# Shaping a minibinder against an HxlR family regulator

The target, an HxlR family transcriptional regulator from an unclassified Paraburkholderia: MDHTTLMVTEPNRHPKTSYTGTTSERDTFARDVLERVTSKWPLKVLQVVAETDQPLRFSRVHEQVDGISQKMLSQTLRMLEKEGLVTRTVFAQIPPRVEYEATKLGRDLLGEIVPVCRWIAARESAFVAARATFSCPTKPSES

The starting design, a 65-residue minibinder: SDKKDAIMDMMFILDTAEFNYKDAVKAAAEENPDEDAEERVEKARKDYLDQIAKNKEVLKELLAQ

Predicted starting complex, target first:
Amino acid sequence: MDHTTLMVTEPNRHPKTSYTGTTSERDTFARDVLERVTSKWPLKVLQVVAETDQPLRFSRVHEQVDGISQKMLSQTLRMLEKEGLVTRTVFAQIPPRVEYEATKLGRDLLGEIVPVCRWIAARESAFVAARATFSCPTKPSES
Amino acid sequence: SDKKDAIMDMMFILDTAEFNYKDAVKAAAEENPDEDAEERVEKARKDYLDQIAKNKEVLKELLAQ
Repeated sequence: MDHTTLMVTEPNRHPKTSYTGTTSERDTFARDVLERVTSKWPLKVLQVVAETDQPLRFSRVHEQVDGISQKMLSQTLRMLEKEGLVTRTVFAQIPPRVEYEATKLGRDLLGEIVPVCRWIAARESAFVAARATFSCPTKPSES
Repeated sequence: SDKKDAIMDMMFILDTAEFNYKDAVKAAAEENPDEDAEERVEKARKDYLDQIAKNKEVLKELLAQ
């Protein structure tokens, strides 16, 4: 199983823009988004926000993501908002209220990522066994 | 719980305004800044300062209870 290439361009057509351009460029874009979203905090935060249909306040998200600092949660929510995976609603009341909600894009992306995570978790013993075999030095002796 | 939630929310509104201001300043300092870069810096600066003032007033009211 070598490189996965997205075949998105049609042969013999002049491309409209280079930004949507080559298969290699689309693979690079997809990897970049995936790496950002599946890193330690963004995936967990997105899962928490998407678990309920009701919008959540910052403090409620903070309580549900163990170990995240307030600063890190702020940065994470801002990145998810920039990627279009959550929305922030600011109610101009006194005192102010801020709520977060997963977008359809965010829920759809989770629907693609979470099954992969579950597949891996269900096979933990297989991955552990493979690592243990690889870690053992095998030095062929004079046979 | 209500006071803690409100304080956290207004601190995040302020944190976002600060980020936007610093980001606008960075963009204006780039090699080829956008024609509107200075205007965006001034708007972001005003929004940030306004939010500081708003947070001060709200905090005074919350703590006076």

The site on the target combines basic side chains (R57, R60, K71, R78, K82, R88), polar ones (including S59, Q70 and S74) and nonpolar surface around F58, V90, V98 and the I94–P96 loop. The binder lays helix 1 across this site, while helix 2 reaches the loop.

All structures here are predictions, and each effect on binding is a model's judgment of the interface, with nothing measured. Each variant is made from, and compared with, the best design so far.

## The proline loop and its neighboring strand

Q: Binder A6 rests against target P95. What does the bulkier A6V do?

A: It is computed to be unfavorable, and the binder cannot be placed reliably. A branched side chain may be too large for this spot.

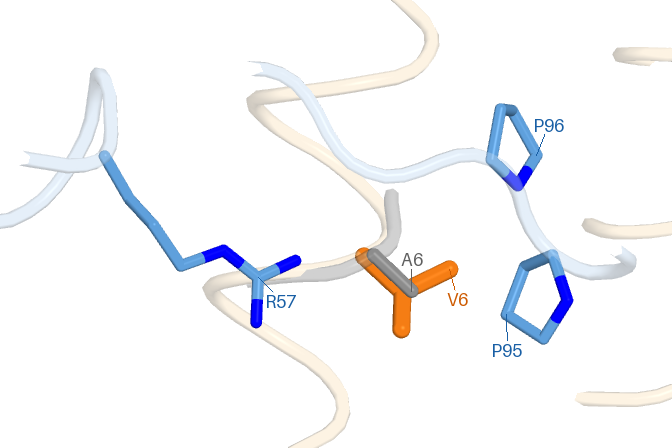
A6V, with the old side chain in gray, the new in orange, and target R57, P95 and P96 in blue. Only one of the repeated predictions is pictured each time, with dashes for its possible hydrogen bonds; a bond that most other predictions lack is treated as absent in the text.

Q: Binder V58, on helix 2, also touches target P95. How does V58I fare?

A: The computed effect is neutral. I58 reaches target I94 as well as P95, but the added contact brings no evident gain, and valine stays.

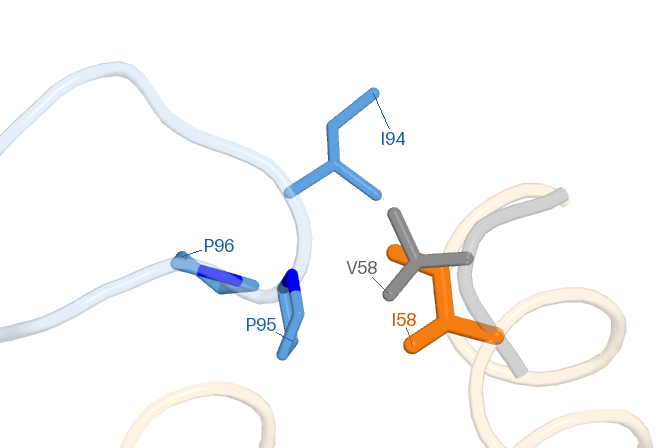
V58I beside target I94, P95 and P96.

Q: Binder D9 forms a salt bridge with target R57, lies against R97 and V98, and hydrogen-bonds to the V98 backbone. What happens with D9F?

A: This substitution is computed to be unfavorable, leaving no dependable pose. A phenyl ring offers neither the charge nor the hydrogen bond, which probably explains the loss.

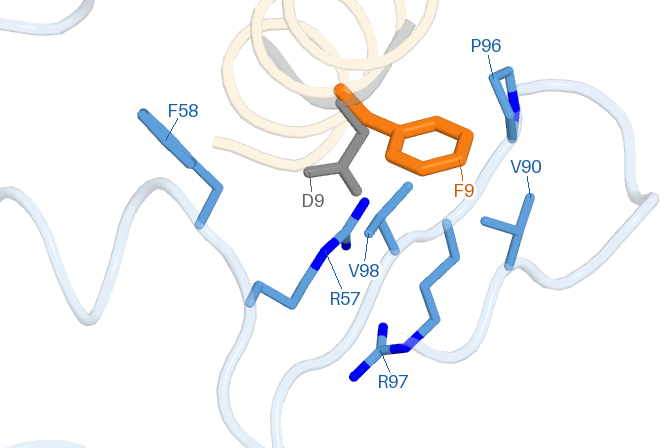
D9F, laid onto the earlier pose, with target R57, F58, V90 and P96–V98.

Q: Binder T16 hydrogen-bonds to target R88. What about D9E+T16V, which lengthens the acid facing target R57 and removes the threonine hydroxyl?

A: Together they are computed to be unfavorable, and the binder's position is uncertain. Glutamate may be too long for aspartate's niche, though either substitution could be responsible.

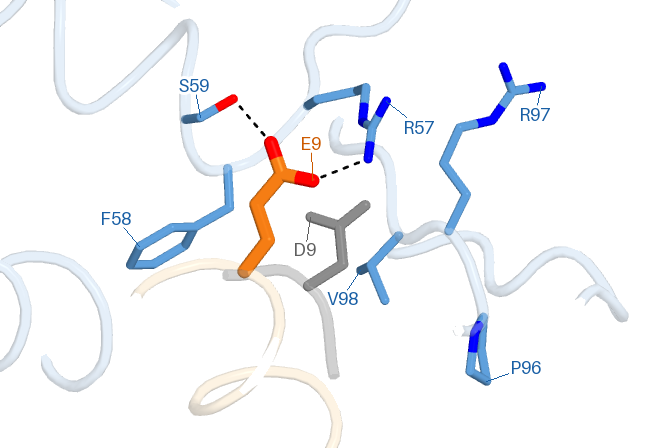
D9E among target R57–S59 and P96–V98.

Q: Suppose V58T puts a hydroxyl where binder valine meets target P95. Does it matter?

A: The variant is computed to be about even and is not kept. Position 58 may be tolerant, but without a trustworthy pose that reading is tentative.

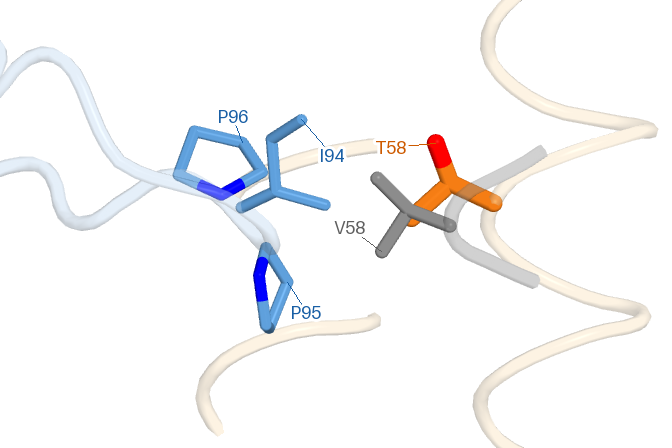
V58T near target I94, P95 and P96.

Q: D9W trades the binder's salt bridge to target R57 for a broad indole ring. How does that trade go?

A: It is computed to be unfavorable, with no clear placement. As with phenylalanine, aromatic bulk seems a poor substitute for the acid's polar contacts.

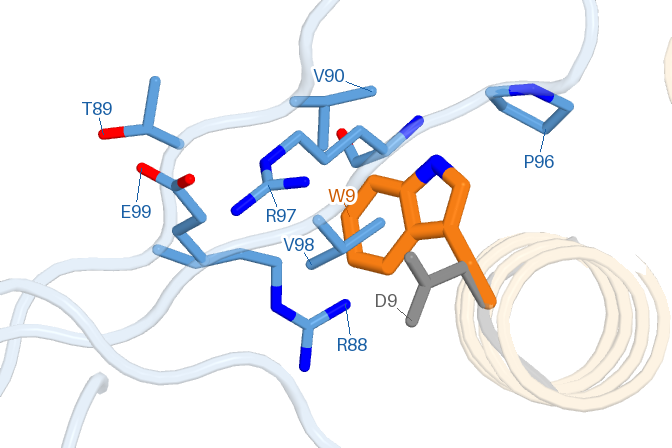
D9W, superimposed on the earlier pose, with target R88–V90 and P96–E99.

Q: Binder D5 hydrogen-bonds to target S59, and binder D9 pairs with target R57. What if both shrink, in D5S+D9A?

A: The pair is computed to be unfavorable, and no reliable pose emerges. Losing negative charge beside target arginines is a plausible cause. The starting design remains the best so far.

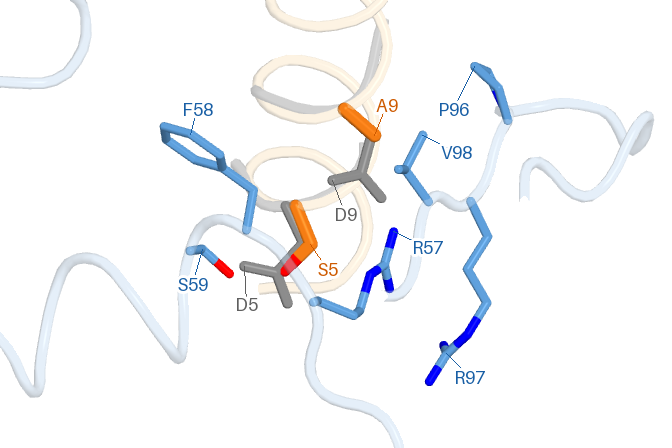
D5S+D9A, laid onto the earlier pose, with target R57–S59 and P96–V98.

## Around target R78 and along the interface

Q: Binder N20 has no consistent contact with the target. What comes of giving it a charge with N20D?

A: N20D is computed to be favorable and is carried forward. D20 forms a salt bridge with target R78, which binder D15 gives up while settling against target K71 and S74. Binder D9 adds packing against target R57, and binder T16 loses its hydrogen bond to target R88. The likely benefit is a better-placed acid for R78.

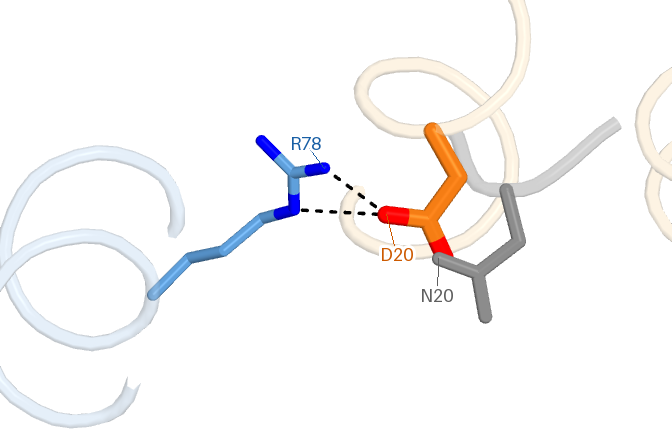
N20D and target R78.

Q: Binder T16 now only grazes target R78 and R88, and binder V58 still meets target P95. What does T16V+V58I do?

A: This combination is computed to be favorable, and both substitutions join the best design so far. V16 remains at the edge of contact, while I58 adds target I94. V58I was neutral in the earlier background and T16V is untested alone, so neither can take the credit.

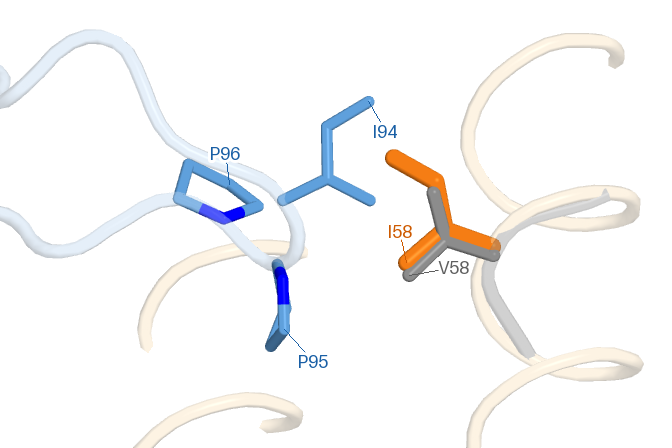
V58I against target I94, P95 and P96.

Q: Binder D23 forms salt bridges with target R78 and K82. What follows from reversing its charge with D23K?

A: The reversal is computed to be strongly unfavorable, and the binder has no credible placement. Lysine presumably turns attraction to this basic patch into repulsion.

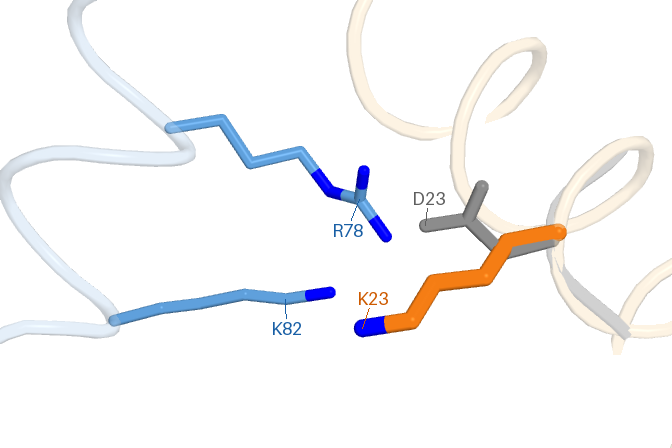
D23K, overlaid on the earlier pose, with target R78 and K82.

Q: Binder D5 now touches target R57, hydrogen-bonds to S59 and pairs with R60. Binder D15 pairs with target K71 and hydrogen-bonds to S74. How does D5S+D15E fare?

A: It is computed to be very unfavorable, with the pose left in doubt. Serine cannot form a salt bridge and glutamate may overshoot its partners, but their effects cannot be separated.

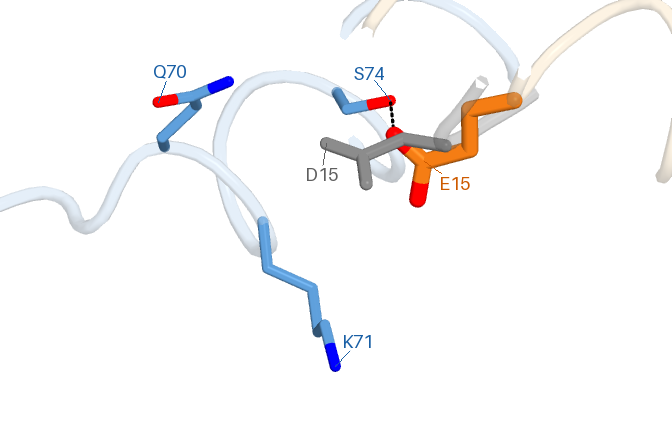
D15E with target Q70, K71 and S74.

## The surface around target V98

Q: Binder D9 still holds target R57 and the V98 backbone. What does D9A do on its own?

A: Alone, it is computed to be unfavorable. A9 sits against target P96 and V98, while binder D5 picks up a salt bridge to target R57 and packs against S59. That rearrangement apparently falls short of replacing the aspartate.

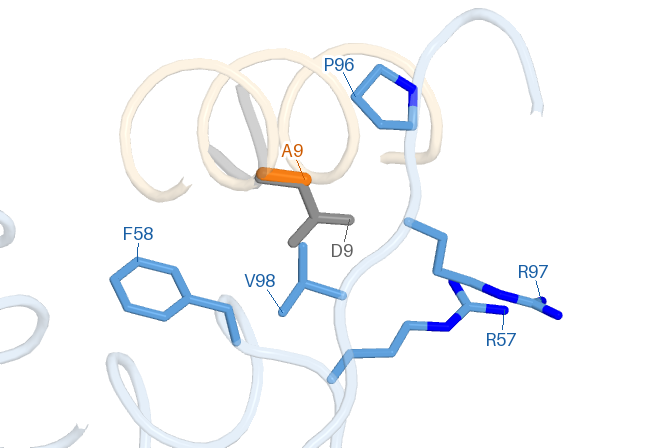
D9A with target R57, F58 and P96–V98.

Q: Binder I13 lies on target P96 and V98. What changes when I13L moves the side chain's branch point?

A: The change is computed to be favorable, so L13 is kept. It retains those contacts and also reaches target V90. Since the two residues are isomers, a better fit to this nonpolar surface is the likely reason.

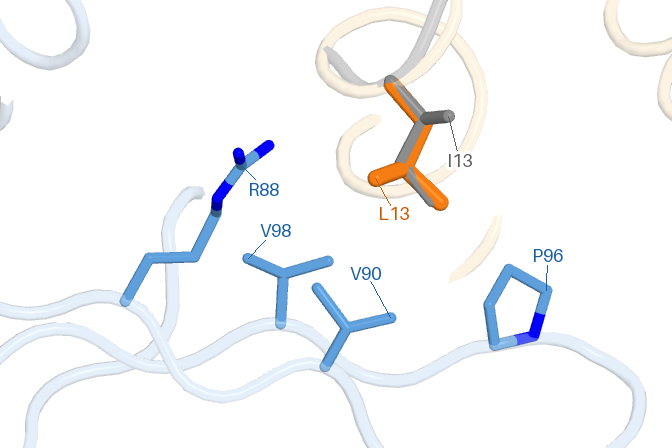
I13L among target R88, V90, P96 and V98.

Q: D9Q offers an amide where the binder's acid meets target R57, R97 and V98. What is the result?

A: Glutamine is computed to be strongly unfavorable and yields no settled pose. It is longer and uncharged, suggesting that hydrogen-bonding ability alone is not enough here.

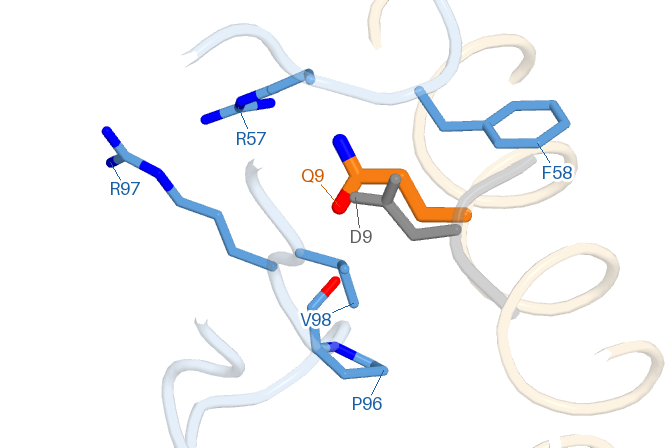
D9Q near target R57, F58 and P96–V98.

## Along the face of binder helix 1

Q: D23E keeps the binder's charge opposite target R78 and K82 but adds a methylene. Does the length matter?

A: Yes, the longer acid is computed to be highly unfavorable. E23 makes no lasting target contact. Binder V16 gains packing with target R78, but binder D15 loses packing with target K71, as does binder F19 with K71 and S74. Placement of the charge seems to matter along with its sign.

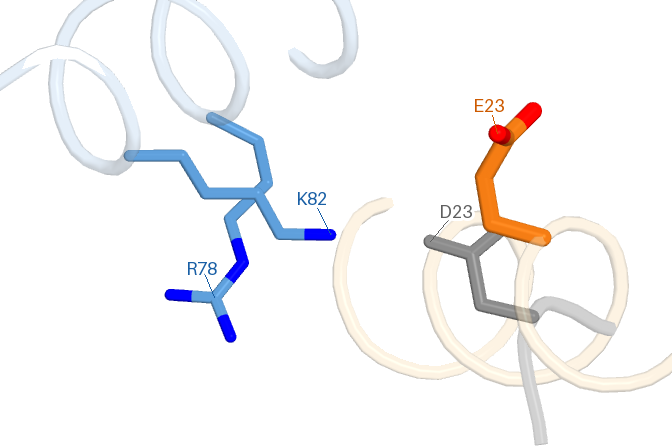
D23E beside target R78 and K82.

Q: Binder D5 engages target R57, S59 and R60, and binder A6 touches target P95. What about D5Y+A6P?

A: This variant is computed to be unfavorable by a wide margin. Y5 merely rests on target S59, while P6 still meets P95. The lost polar contacts could be responsible, as could strain from proline in the helix.

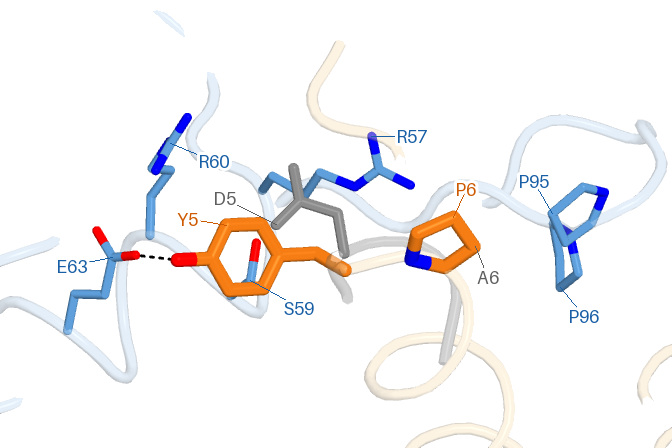
D5Y+A6P with target R57, S59, R60, E63, P95 and P96.

Q: Binder F19 spreads over target K71, S74, Q75 and R78, and binder D20 pairs with R78. How does F19M+D20N do?

A: The computed effect is unfavorable. M19 loses target K71, and N20 makes a hydrogen bond to R78 in place of the salt bridge. Undoing the earlier N20D probably contributes, but methionine's share is unknown.

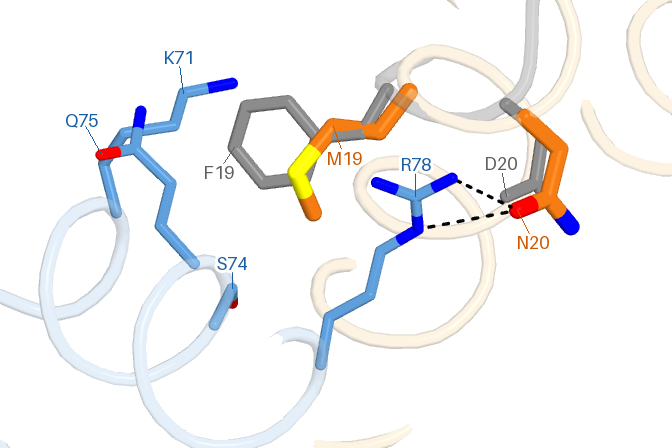
F19M+D20N with target K71, S74, Q75 and R78.

Q: Binder F12 nestles among target F58, S74, R88, V98 and Y100. What happens when F12N replaces the ring with a small amide?

A: F12N is computed to be favorable and is carried forward. N12 still touches target F58, gives up V98, and hydrogen-bonds to S74, R88 and Y100. Binder M8 gains packing with target Q70, and binder V16 with target R88. Binder D15 loses its salt bridge to target K71 but gains a hydrogen bond to Q70. The amide probably satisfies polar groups that the ring could only cover.

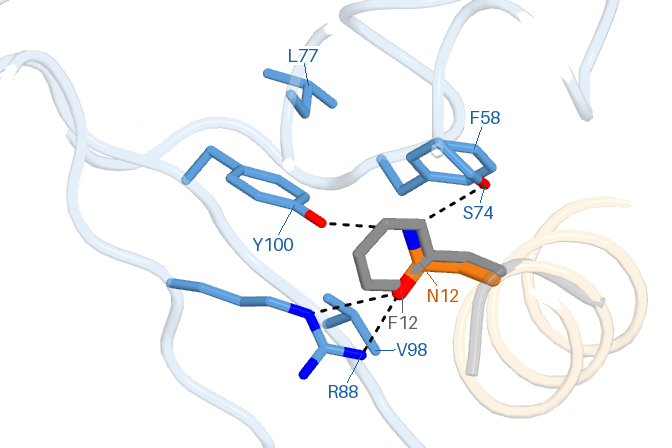
F12N among target F58, S74, L77, R88, V98 and Y100.

## The whole interface

The best design overall carries F12N+I13L+T16V+N20D+V58I. It is computed to be far more favorable than the start, and its interface is predicted with confidence.

Its sequence: SDKKDAIMDMMNLLDVAEFDYKDAVKAAAEENPDEDAEERVEKARKDYLDQIAKNKEILKELLAQ

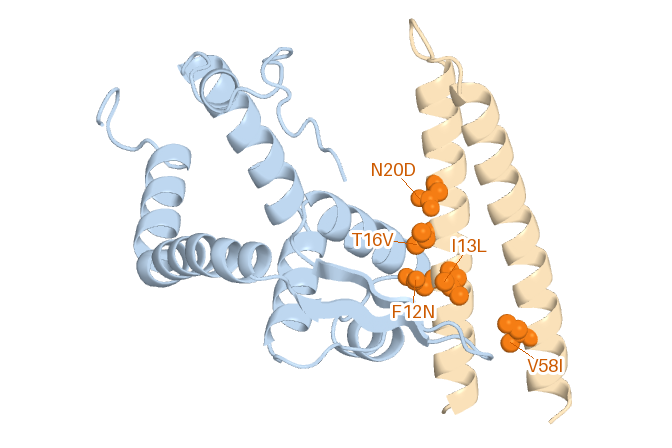
The final complex, with the target in pale blue, the binder in pale orange and the side chains that differ from the start as orange spheres.

The predictions favor a helix that presents short acids to the target's basic residues: binder D9 to target R57, D20 to R78, and D23 to R78 and K82. Every replacement tried for binder D9 or D23 is computed to be unfavorable. Binder D5, facing target S59 and R60, and binder D15, facing target Q70 and S74, also look worth keeping, though they are changed only in combinations.

Between these acids, the predictions favor a small hydrogen-bonding amide at binder position 12 and leucine at 13, against target V90, P96 and V98. Binder M8 and F19 supply broad packing, and a small A6 suits the proline loop. Binder V16 and I58 are supported only as a pair, with position 58 appearing fairly tolerant.

The changes to avoid, by these predictions, are removing, reversing or lengthening the binder's interface aspartates, adding bulk at position 6, and covering the target's polar S74, R88 and Y100 with a ring where an amide can hydrogen-bond to them.